Q: A methionine near the end of the target's last helix lies at this site, alongside an exposed strand edge. The target is elongation factor Ts from Eubacteriales, and the binder is a 63-residue miniprotein.

Target: MLATHMGGKIGVLVDVETDVVNDAVKEMAKNVAMQIAALKPQYTSDSEVSAEYIEYEKEILMAQIQNDPKESQKPAKVIEGMITGRIKKELKEICLLDQTYVKAEDGKQSVAKYVERVAKENGAKITVKGFVRYETGDGIEKKEENFAEEVAKQMEN

Starting binder: QSHSRSLTIVAFRIPVEFLSPEEIQRKVEALAEEIQRRDPKARLEDVEYDPESGTLFIFFVRQ

Structure prediction before any mutation:
Amino acid sequence: MLATHMGGKIGVLVDVETDVVNDAVKEMAKNVAMQIAALKPQYTSDSEVSAEYIEYEKEILMAQIQNDPKESQKPAKVIEGMITGRIKKELKEICLLDQTYVKAEDGKQSVAKYVERVAKENGAKITVKGFVRYETGDGIEKKEENFAEEVAKQMEN
Amino acid sequence: QSHSRSLTIVAFRIPVEFLSPEEIQRKVEALAEEIQRRDPKARLEDVEYDPESGTLFIFFVRQ
């Protein structure tokens, strides 16, 4: 029932390693879960992104530049810098820890800095180990048992 | 005493009008049973419901 009653129902699991479990760390974990639900990262950190994915993204960006008459005429070093910069921006969007935290008061603080701040304020060592995000309505009719199994698989690691 | 633990939060978006307290309890129990079957060290730490967002938060601690 939880996963089946509306198009776009969202389930999120976040795995947090911490030496302190208190109300502040639990609140942080909720905020990270809500971040994942809203901004749909694909990775926890950029270290998880494969070289093959990066090369594929570079090929897409090069094709976009080659199809733009003004940009395709730029020197090769400028084009290379544009691709490098766009890859960095894309990684910031798809990696949870590098995303701008949606509740950041300055509109700029990353999720990583938010977690680090909570860790410092509570004398804790906190690592976001990973997450799973599931959303119904993408053509998959799954029982809620499948989400529970995904949760259990994440906890095995 | 400080040692590493795993805190797992599970968040579900739940339409409030469709769930009775008994239905919520059954789903939390079923999830806890599945998780504990796969990892006997895991235990249910807390359950919180936020009616404003319609989100059920379930916390497990694993040591």
């Amino acid at each position: 029932m939880l996963a089946t009653h509306m198009g776009g129902k969202i389930g999120v699991l976040v795995d947090v390693e911490t030496d302190v479990v208190n109300d502040a760390v639990k609140e942080m974990a909720k905020n990270v879960a809500m971040q994942i639900a809203a901004l749909k990262p694909q990775y926890t950190s950029d270290s998880e992104v494969s070289a093959e994915y990066i090369e594929y993204e570079k090929e897409i960006l090069m094709a976009q530049i080659q199809n733009d008459p003004k940009e395709s005429q730029k020197p090769a070093k400028v084009i290379e810098g544009m691709i490098t910069g766009r890859i960095k921006k894309e990684l910031k969007e798809i990696c949870l820890l590098d995303q701008t935290y949606v509740k950041a008061e300055d509109g700029k603080q990353s999720v990583a800095k938010y977690v680090e701040r909570v860790a410092k304020e509570n004398g804790a060592k906190i690592t976001v180990k990973g997450f799973v995000r599931y959303e119904t309505g993408d053509g998959i009719e799954k029982k809620e048992e499948n989400f529970a199994e995904e949760v259990a698989k994440q906890m095995e690691n | 005493q400080s040692h590493s633990r795993s805190l797992t939060i599970v968040a579900f978006r739940i339409p409030v009008e469709f769930l009775s307290p008994e239905e919520i309890q059954r789903k939390v129990e079923a999830l806890a049973e599945e998780i504990q079957r796969r990892d006997p060290k895991a235990r249910l730490e807390d359950v919180e419901y936020d009616p404003e967002s319609g989100t059920l938060f379930i916390f497990f601690v694993r040591q």

How do they fit together?

A: Every structure and binding verdict here comes from computation, with no experiment behind it. The binder's first strand pairs with the target strand running from Ile10 to Thr18. Its helix rests on the target helix bearing that methionine, Met155, and its other strands cover target Lys26, Lys30 and Met34.

Q: The first candidate combines binder mutations E45K and F59Y. What are they likely to do to binding?

A: Likely diminish it. Binder Glu45 forms a salt bridge with target Lys26, whereas Lys45 touches Val21 instead. Binder Phe59 lies against target Lys26 and Lys30, and Tyr59 keeps only Lys26. Either loss could be responsible.

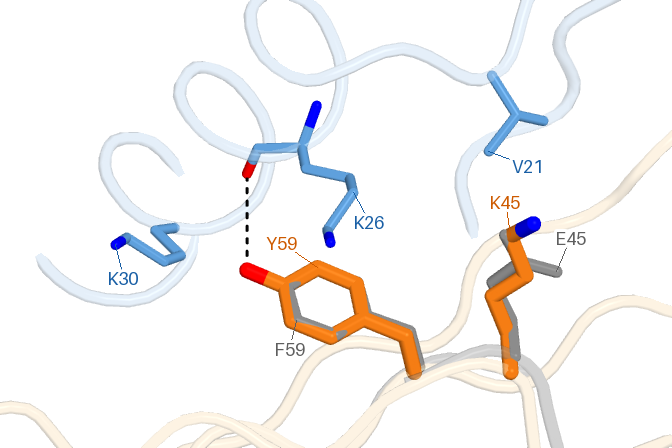
E45K and F59Y near target Val21, Lys26 and Lys30, with old side chains gray, new ones orange and target residues blue. Here and below, any dashes link polar atoms that lie close in one sampled model; the text follows the consensus of the predictions, so the two can differ.

Q: Does R5K make this a weaker binder?

A: No, predicted binding is about the same. Binder Arg5 makes a backbone hydrogen bond with target Thr18 and touches Val21, while Lys5 only grazes Thr18. Those contacts seem dispensable here. The starting design remains the current lead.

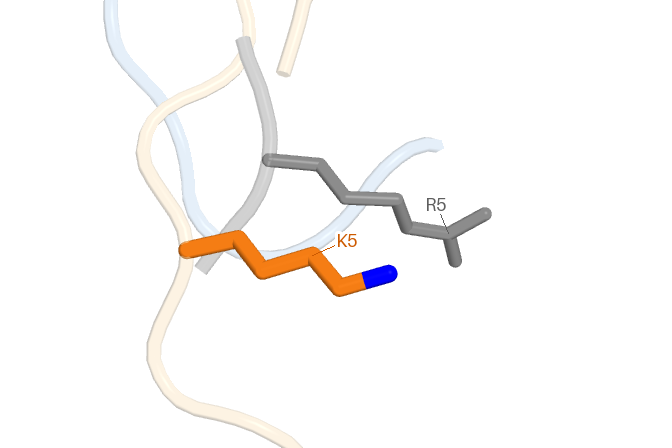
R5K, with the old binder overlaid on the new pose and no target residue near enough to draw.

Q: What do R38M and R62P do together?

A: They weaken predicted binding. Binder Arg38 forms salt bridges with target Glu149 and Glu156, and Arg62 hydrogen-bonds to the backbone of target Met155. Neither replacement holds a lasting contact, and the binder shifts. The cost can't be divided between the two.

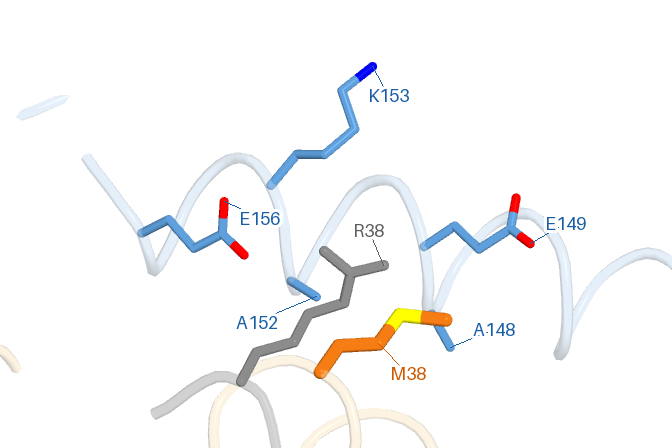
R38M near target Glu149, Ala152 and Glu156.

Q: Is the A42W candidate worse at binding than the current lead?

A: No, it's predicted to be better. Ala42, on the binder's second strand, hardly reaches target Met155, but tryptophan rests against it. A broad aromatic ring suits methionine's flexible, sulfur-containing side chain, which may explain the gain despite a few contacts lost along the first strand. This becomes the current lead.

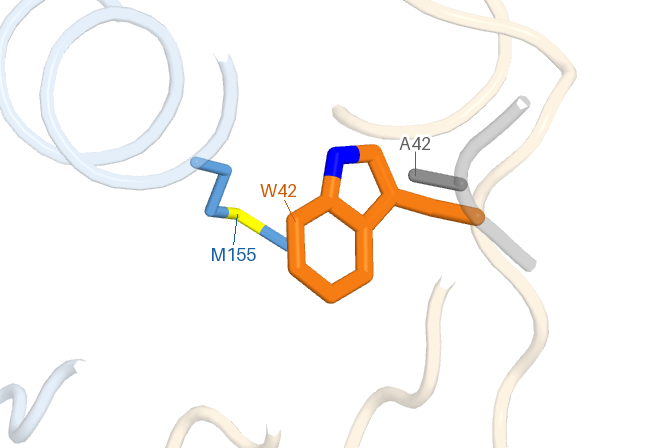
A42W beside target Met155.

Q: What are R38F and W42L likely to do to binding?

A: Likely reduce it. Binder Arg38 touches target Ala152 in the current lead, and Phe38 adds Glu149, though it cannot pair with that charge. Leu42 still meets target Met155, but binder Phe60 no longer does. Either mutation could be at fault, and Trp42 stays.

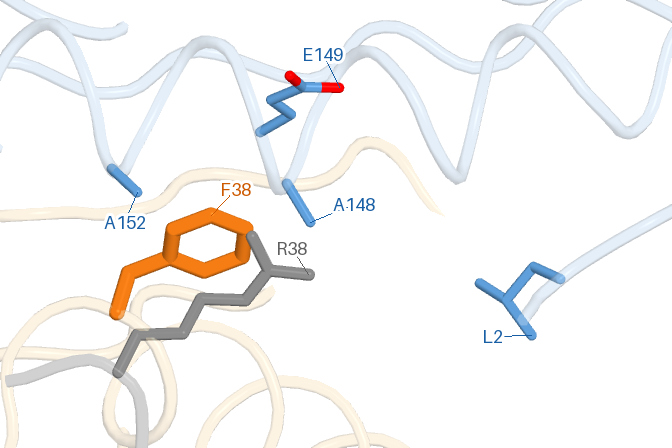
R38F near target Ala148, Glu149 and Ala152.

Q: Does S4L make it a weaker binder?

A: No, a stronger one by prediction. Ser4, in the loop before the binder's first strand, has no stable contact in the current lead. Leucine lies across target Glu17, Thr18 and Asp19. Even polar residues offer carbon surface, and covering it may secure this end of the strand pair. Leu4 joins Trp42 in the current lead.

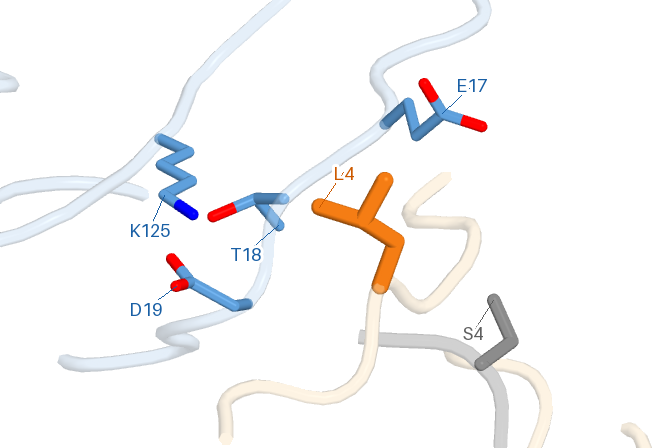
S4L near target Glu17, Thr18 and Asp19, with the old binder overlaid on the new pose.

Q: What does T8Q do to binding?

A: Nothing notable; predicted binding holds steady. Thr8, on the binder's first strand, touches target Leu13 and Met155. Glutamine keeps Met155 and trades Leu13 for a hydrogen bond to Asp15, apparently an even exchange. Thr8 stays.

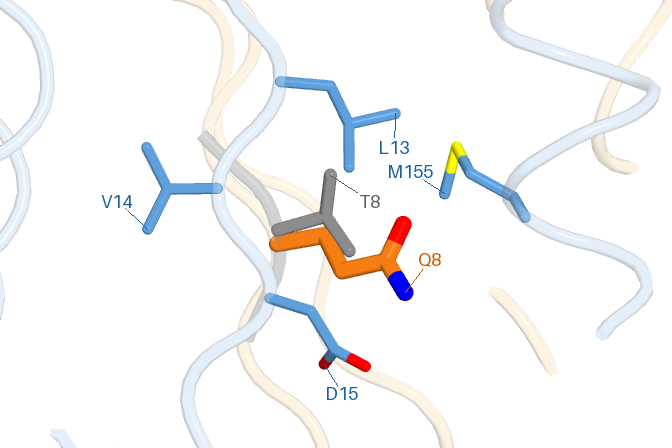
T8Q near target Leu13, Asp15 and Met155.

Q: Is L31V worse than the current lead?

A: Yes, it's predicted to be worse. Leu31, in the binder's helix, sits against target Ala148 and Val151. Valine touches Phe147 and Ala148 but misses Val151. Being shorter and less suited to helices, it probably fills this spot less well.

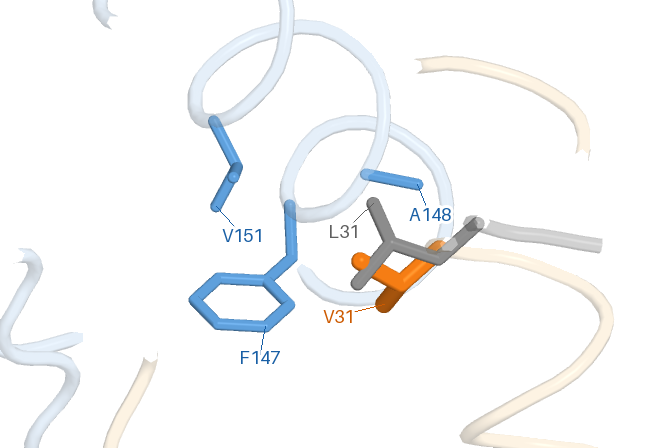
L31V near target Phe147, Ala148 and Val151.

Q: What's W42L alone likely to do to binding?

A: Likely diminish it greatly. Leucine still touches target Met155, but binder Phe60 again loses its contact there. The larger tryptophan seems to support a cluster around the methionine that leucine cannot maintain, hydrophobic though it is.

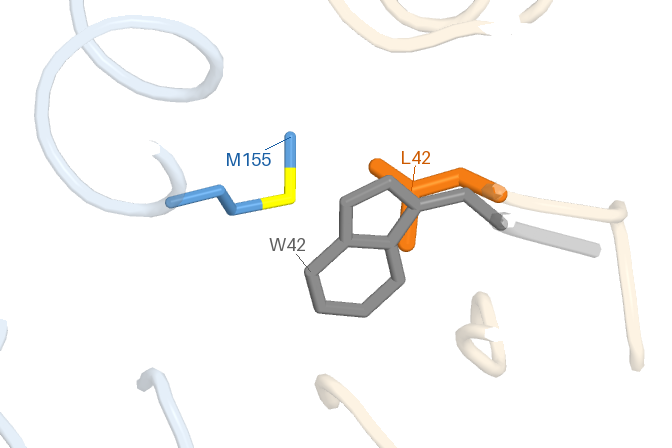
W42L beside target Met155.

Q: Does L7R make it a weaker binder?

A: Yes, far weaker in the prediction. Binder Leu7 makes a backbone hydrogen bond with target Val16, whereas Arg7 bonds to Thr18. The binder shifts, and its Leu4 loses its target contacts. The strand seems to slip out of register, perhaps because arginine fits poorly in leucine's place.

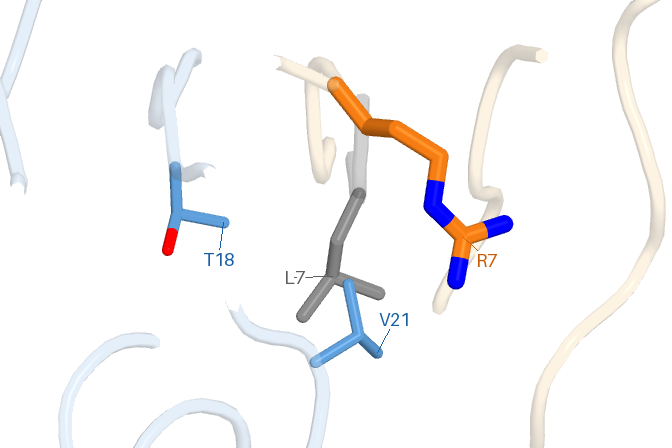
L7R near target Thr18 and Val21, with the old binder overlaid on the new pose.

Q: What does L4H do to binding?

A: It weakens predicted binding. Histidine keeps none of leucine's contacts with target Glu17, Thr18 and Asp19. The binder moves, and its Arg5 and Leu7 lose their backbone bonds to the target. Like serine, this more polar residue seems to grip the spot poorly.

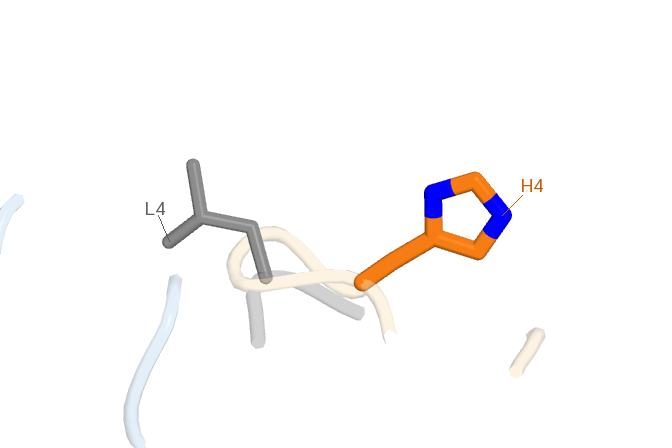
L4H, with the old binder overlaid on the new pose and no target residue near enough to draw.

Q: Is I9M worse than the current lead?

A: Yes, the prediction is worse. Binder Ile9 nestles against target Val14, Ala29 and Lys30. Methionine keeps the backbone bond to Val14, but its side chain meets only Ala29 and Ala33. Isoleucine's compact, branched shape probably suits both the strand and this hollow better.

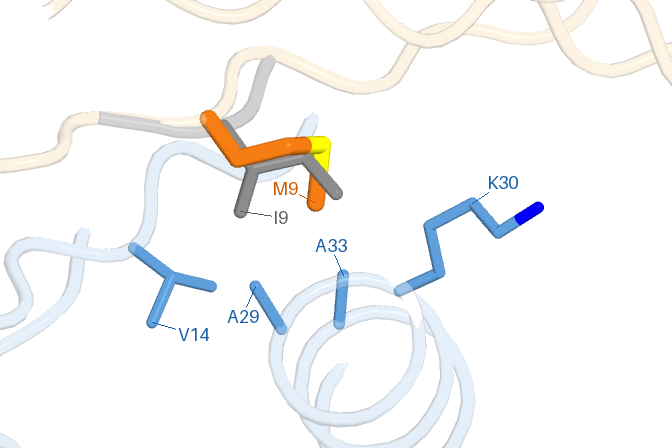
I9M near target Val14, Ala29, Lys30 and Ala33.

Q: What's L31R likely to do to binding?

A: Likely diminish it sharply. Where binder Leu31 covers target Ala148 and Val151, arginine merely brushes Ala148. Together with valine's result, this suggests that the patch needs a nonpolar side chain long enough to reach Val151.

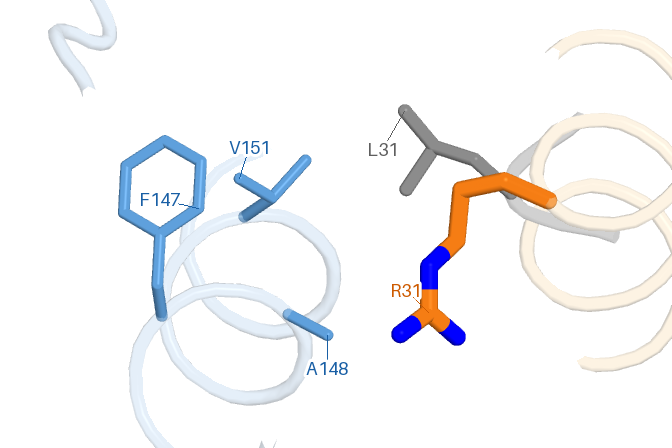
L31R near target Phe147, Ala148 and Val151.

Q: Does F59N make it a weaker binder?

A: Yes, weaker as modelled. Asparagine, on the binder's third strand, keeps target Lys26 but loses Lys30, as tyrosine did. Binder Phe60 also leaves target Met155. Phenylalanine's wholly nonpolar ring seems well suited to the carbon stems of both lysines.

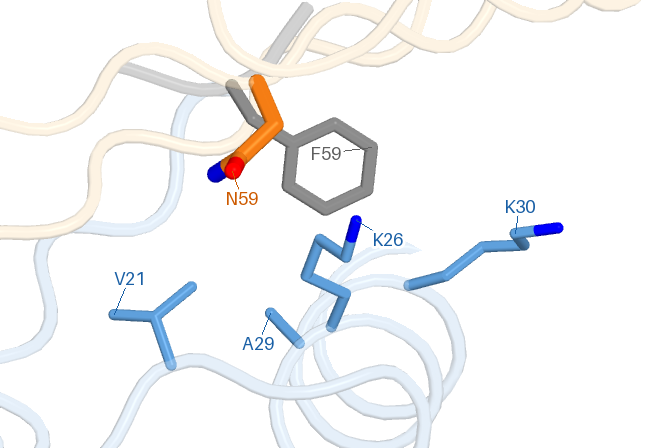
F59N near target Lys26, Ala29 and Lys30.

Q: What do S6R and E33R do together?

A: They strengthen predicted binding. Binder Ser6 only skims target Val16, while Arg6 forms a salt bridge with Asp15 and hydrogen-bonds to the backbone of Met155. Binder position 33 has no persistent target contact before or after. Arg6 is the more visible explanation, but neither mutation is tested alone. Both enter the current lead.

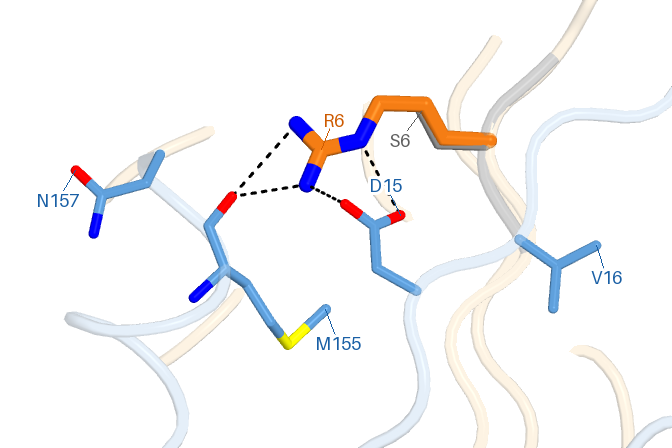
S6R near target Asp15, Val16 and Met155.

Q: Is the candidate with L7A and A11G worse than the current lead?

A: Yes, it's predicted to be far worse. The backbone partner of binder position 7 moves from target Val16 to Thr18, and that of position 11 from Val12 to Val14, so the strand slips by two residues. Binder Arg6 also loses its bond to target Met155. Lost leucine bulk, glycine's flexibility or both could be the cause.

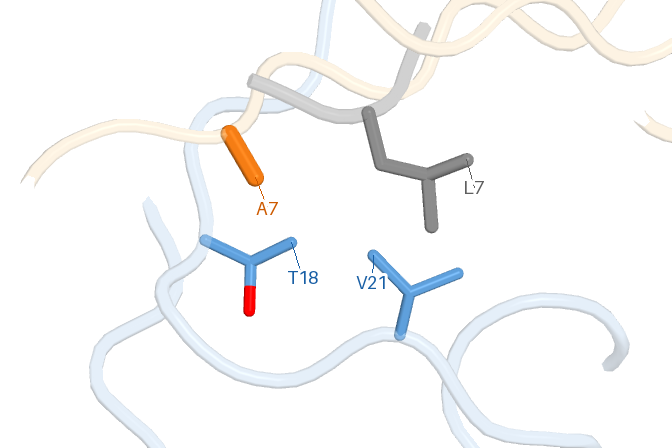
L7A near target Thr18 and Val21, with the old binder overlaid on the new pose.

Q: What's A11Q likely to do to binding?

A: Likely lessen it. Glutamine keeps alanine's backbone bond to target Val12, adds contact with Ala33 and hydrogen-bonds to the backbone of Met34. Binder Phe59 loses target Lys30, but the contacts don't clearly explain the decline. Ala11 stays.

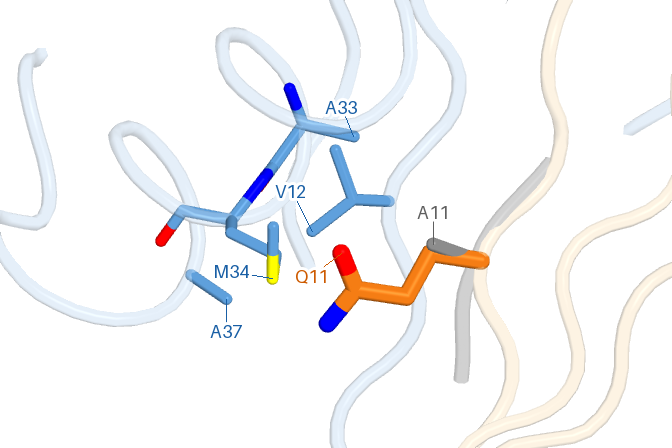
A11Q near target Val12, Ala33 and Met34.

Q: Which design is best overall?

A: The one carrying S4L, S6R, E33R and A42W. It is predicted to bind far better than the starting design, with a confidently modelled interface.

Final binder: QSHLRRLTIVAFRIPVEFLSPEEIQRKVEALAREIQRRDPKWRLEDVEYDPESGTLFIFFVRQ

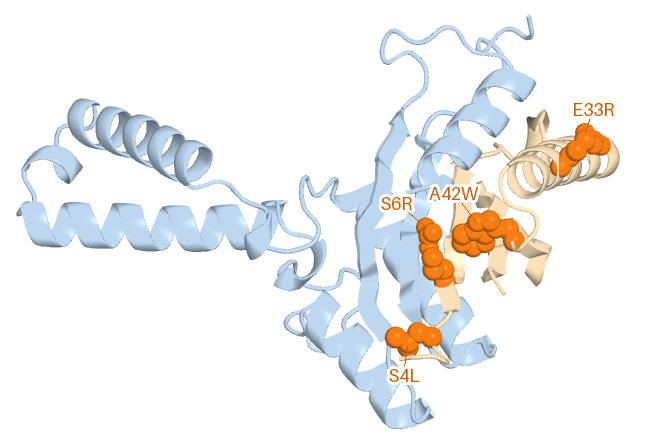
The final complex, with the target pale blue, the binder pale orange and the side chains that differ from the start as orange spheres.

Q: What does this target want from a binder?

A: The predictions favor a strand held in register, with binder positions 7, 9 and 11 paired to target Val16, Val14 and Val12. Leucine, isoleucine and alanine do best there among the residues tried, and binder Leu4 covers the far end.

They also favor well-fitted nonpolar side chains: binder Trp42 on target Met155, Leu31 on Ala148 and Val151, and Phe59 across Lys26 and Lys30. Complementary charges surround these, with binder Arg6 at target Asp15, Arg38 at Glu156 and Glu45 at Lys26, although their support comes only from paired mutations. Binder positions 5 and 8 tolerate lysine and glutamine, respectively.

The predictions disfavor shrinking or charging the nonpolar anchors, putting a polar residue at binder position 4, or lengthening the side chains at 9 and 11. The steepest predicted losses come with removing Trp42, placing arginine at 31 or letting the strand slip.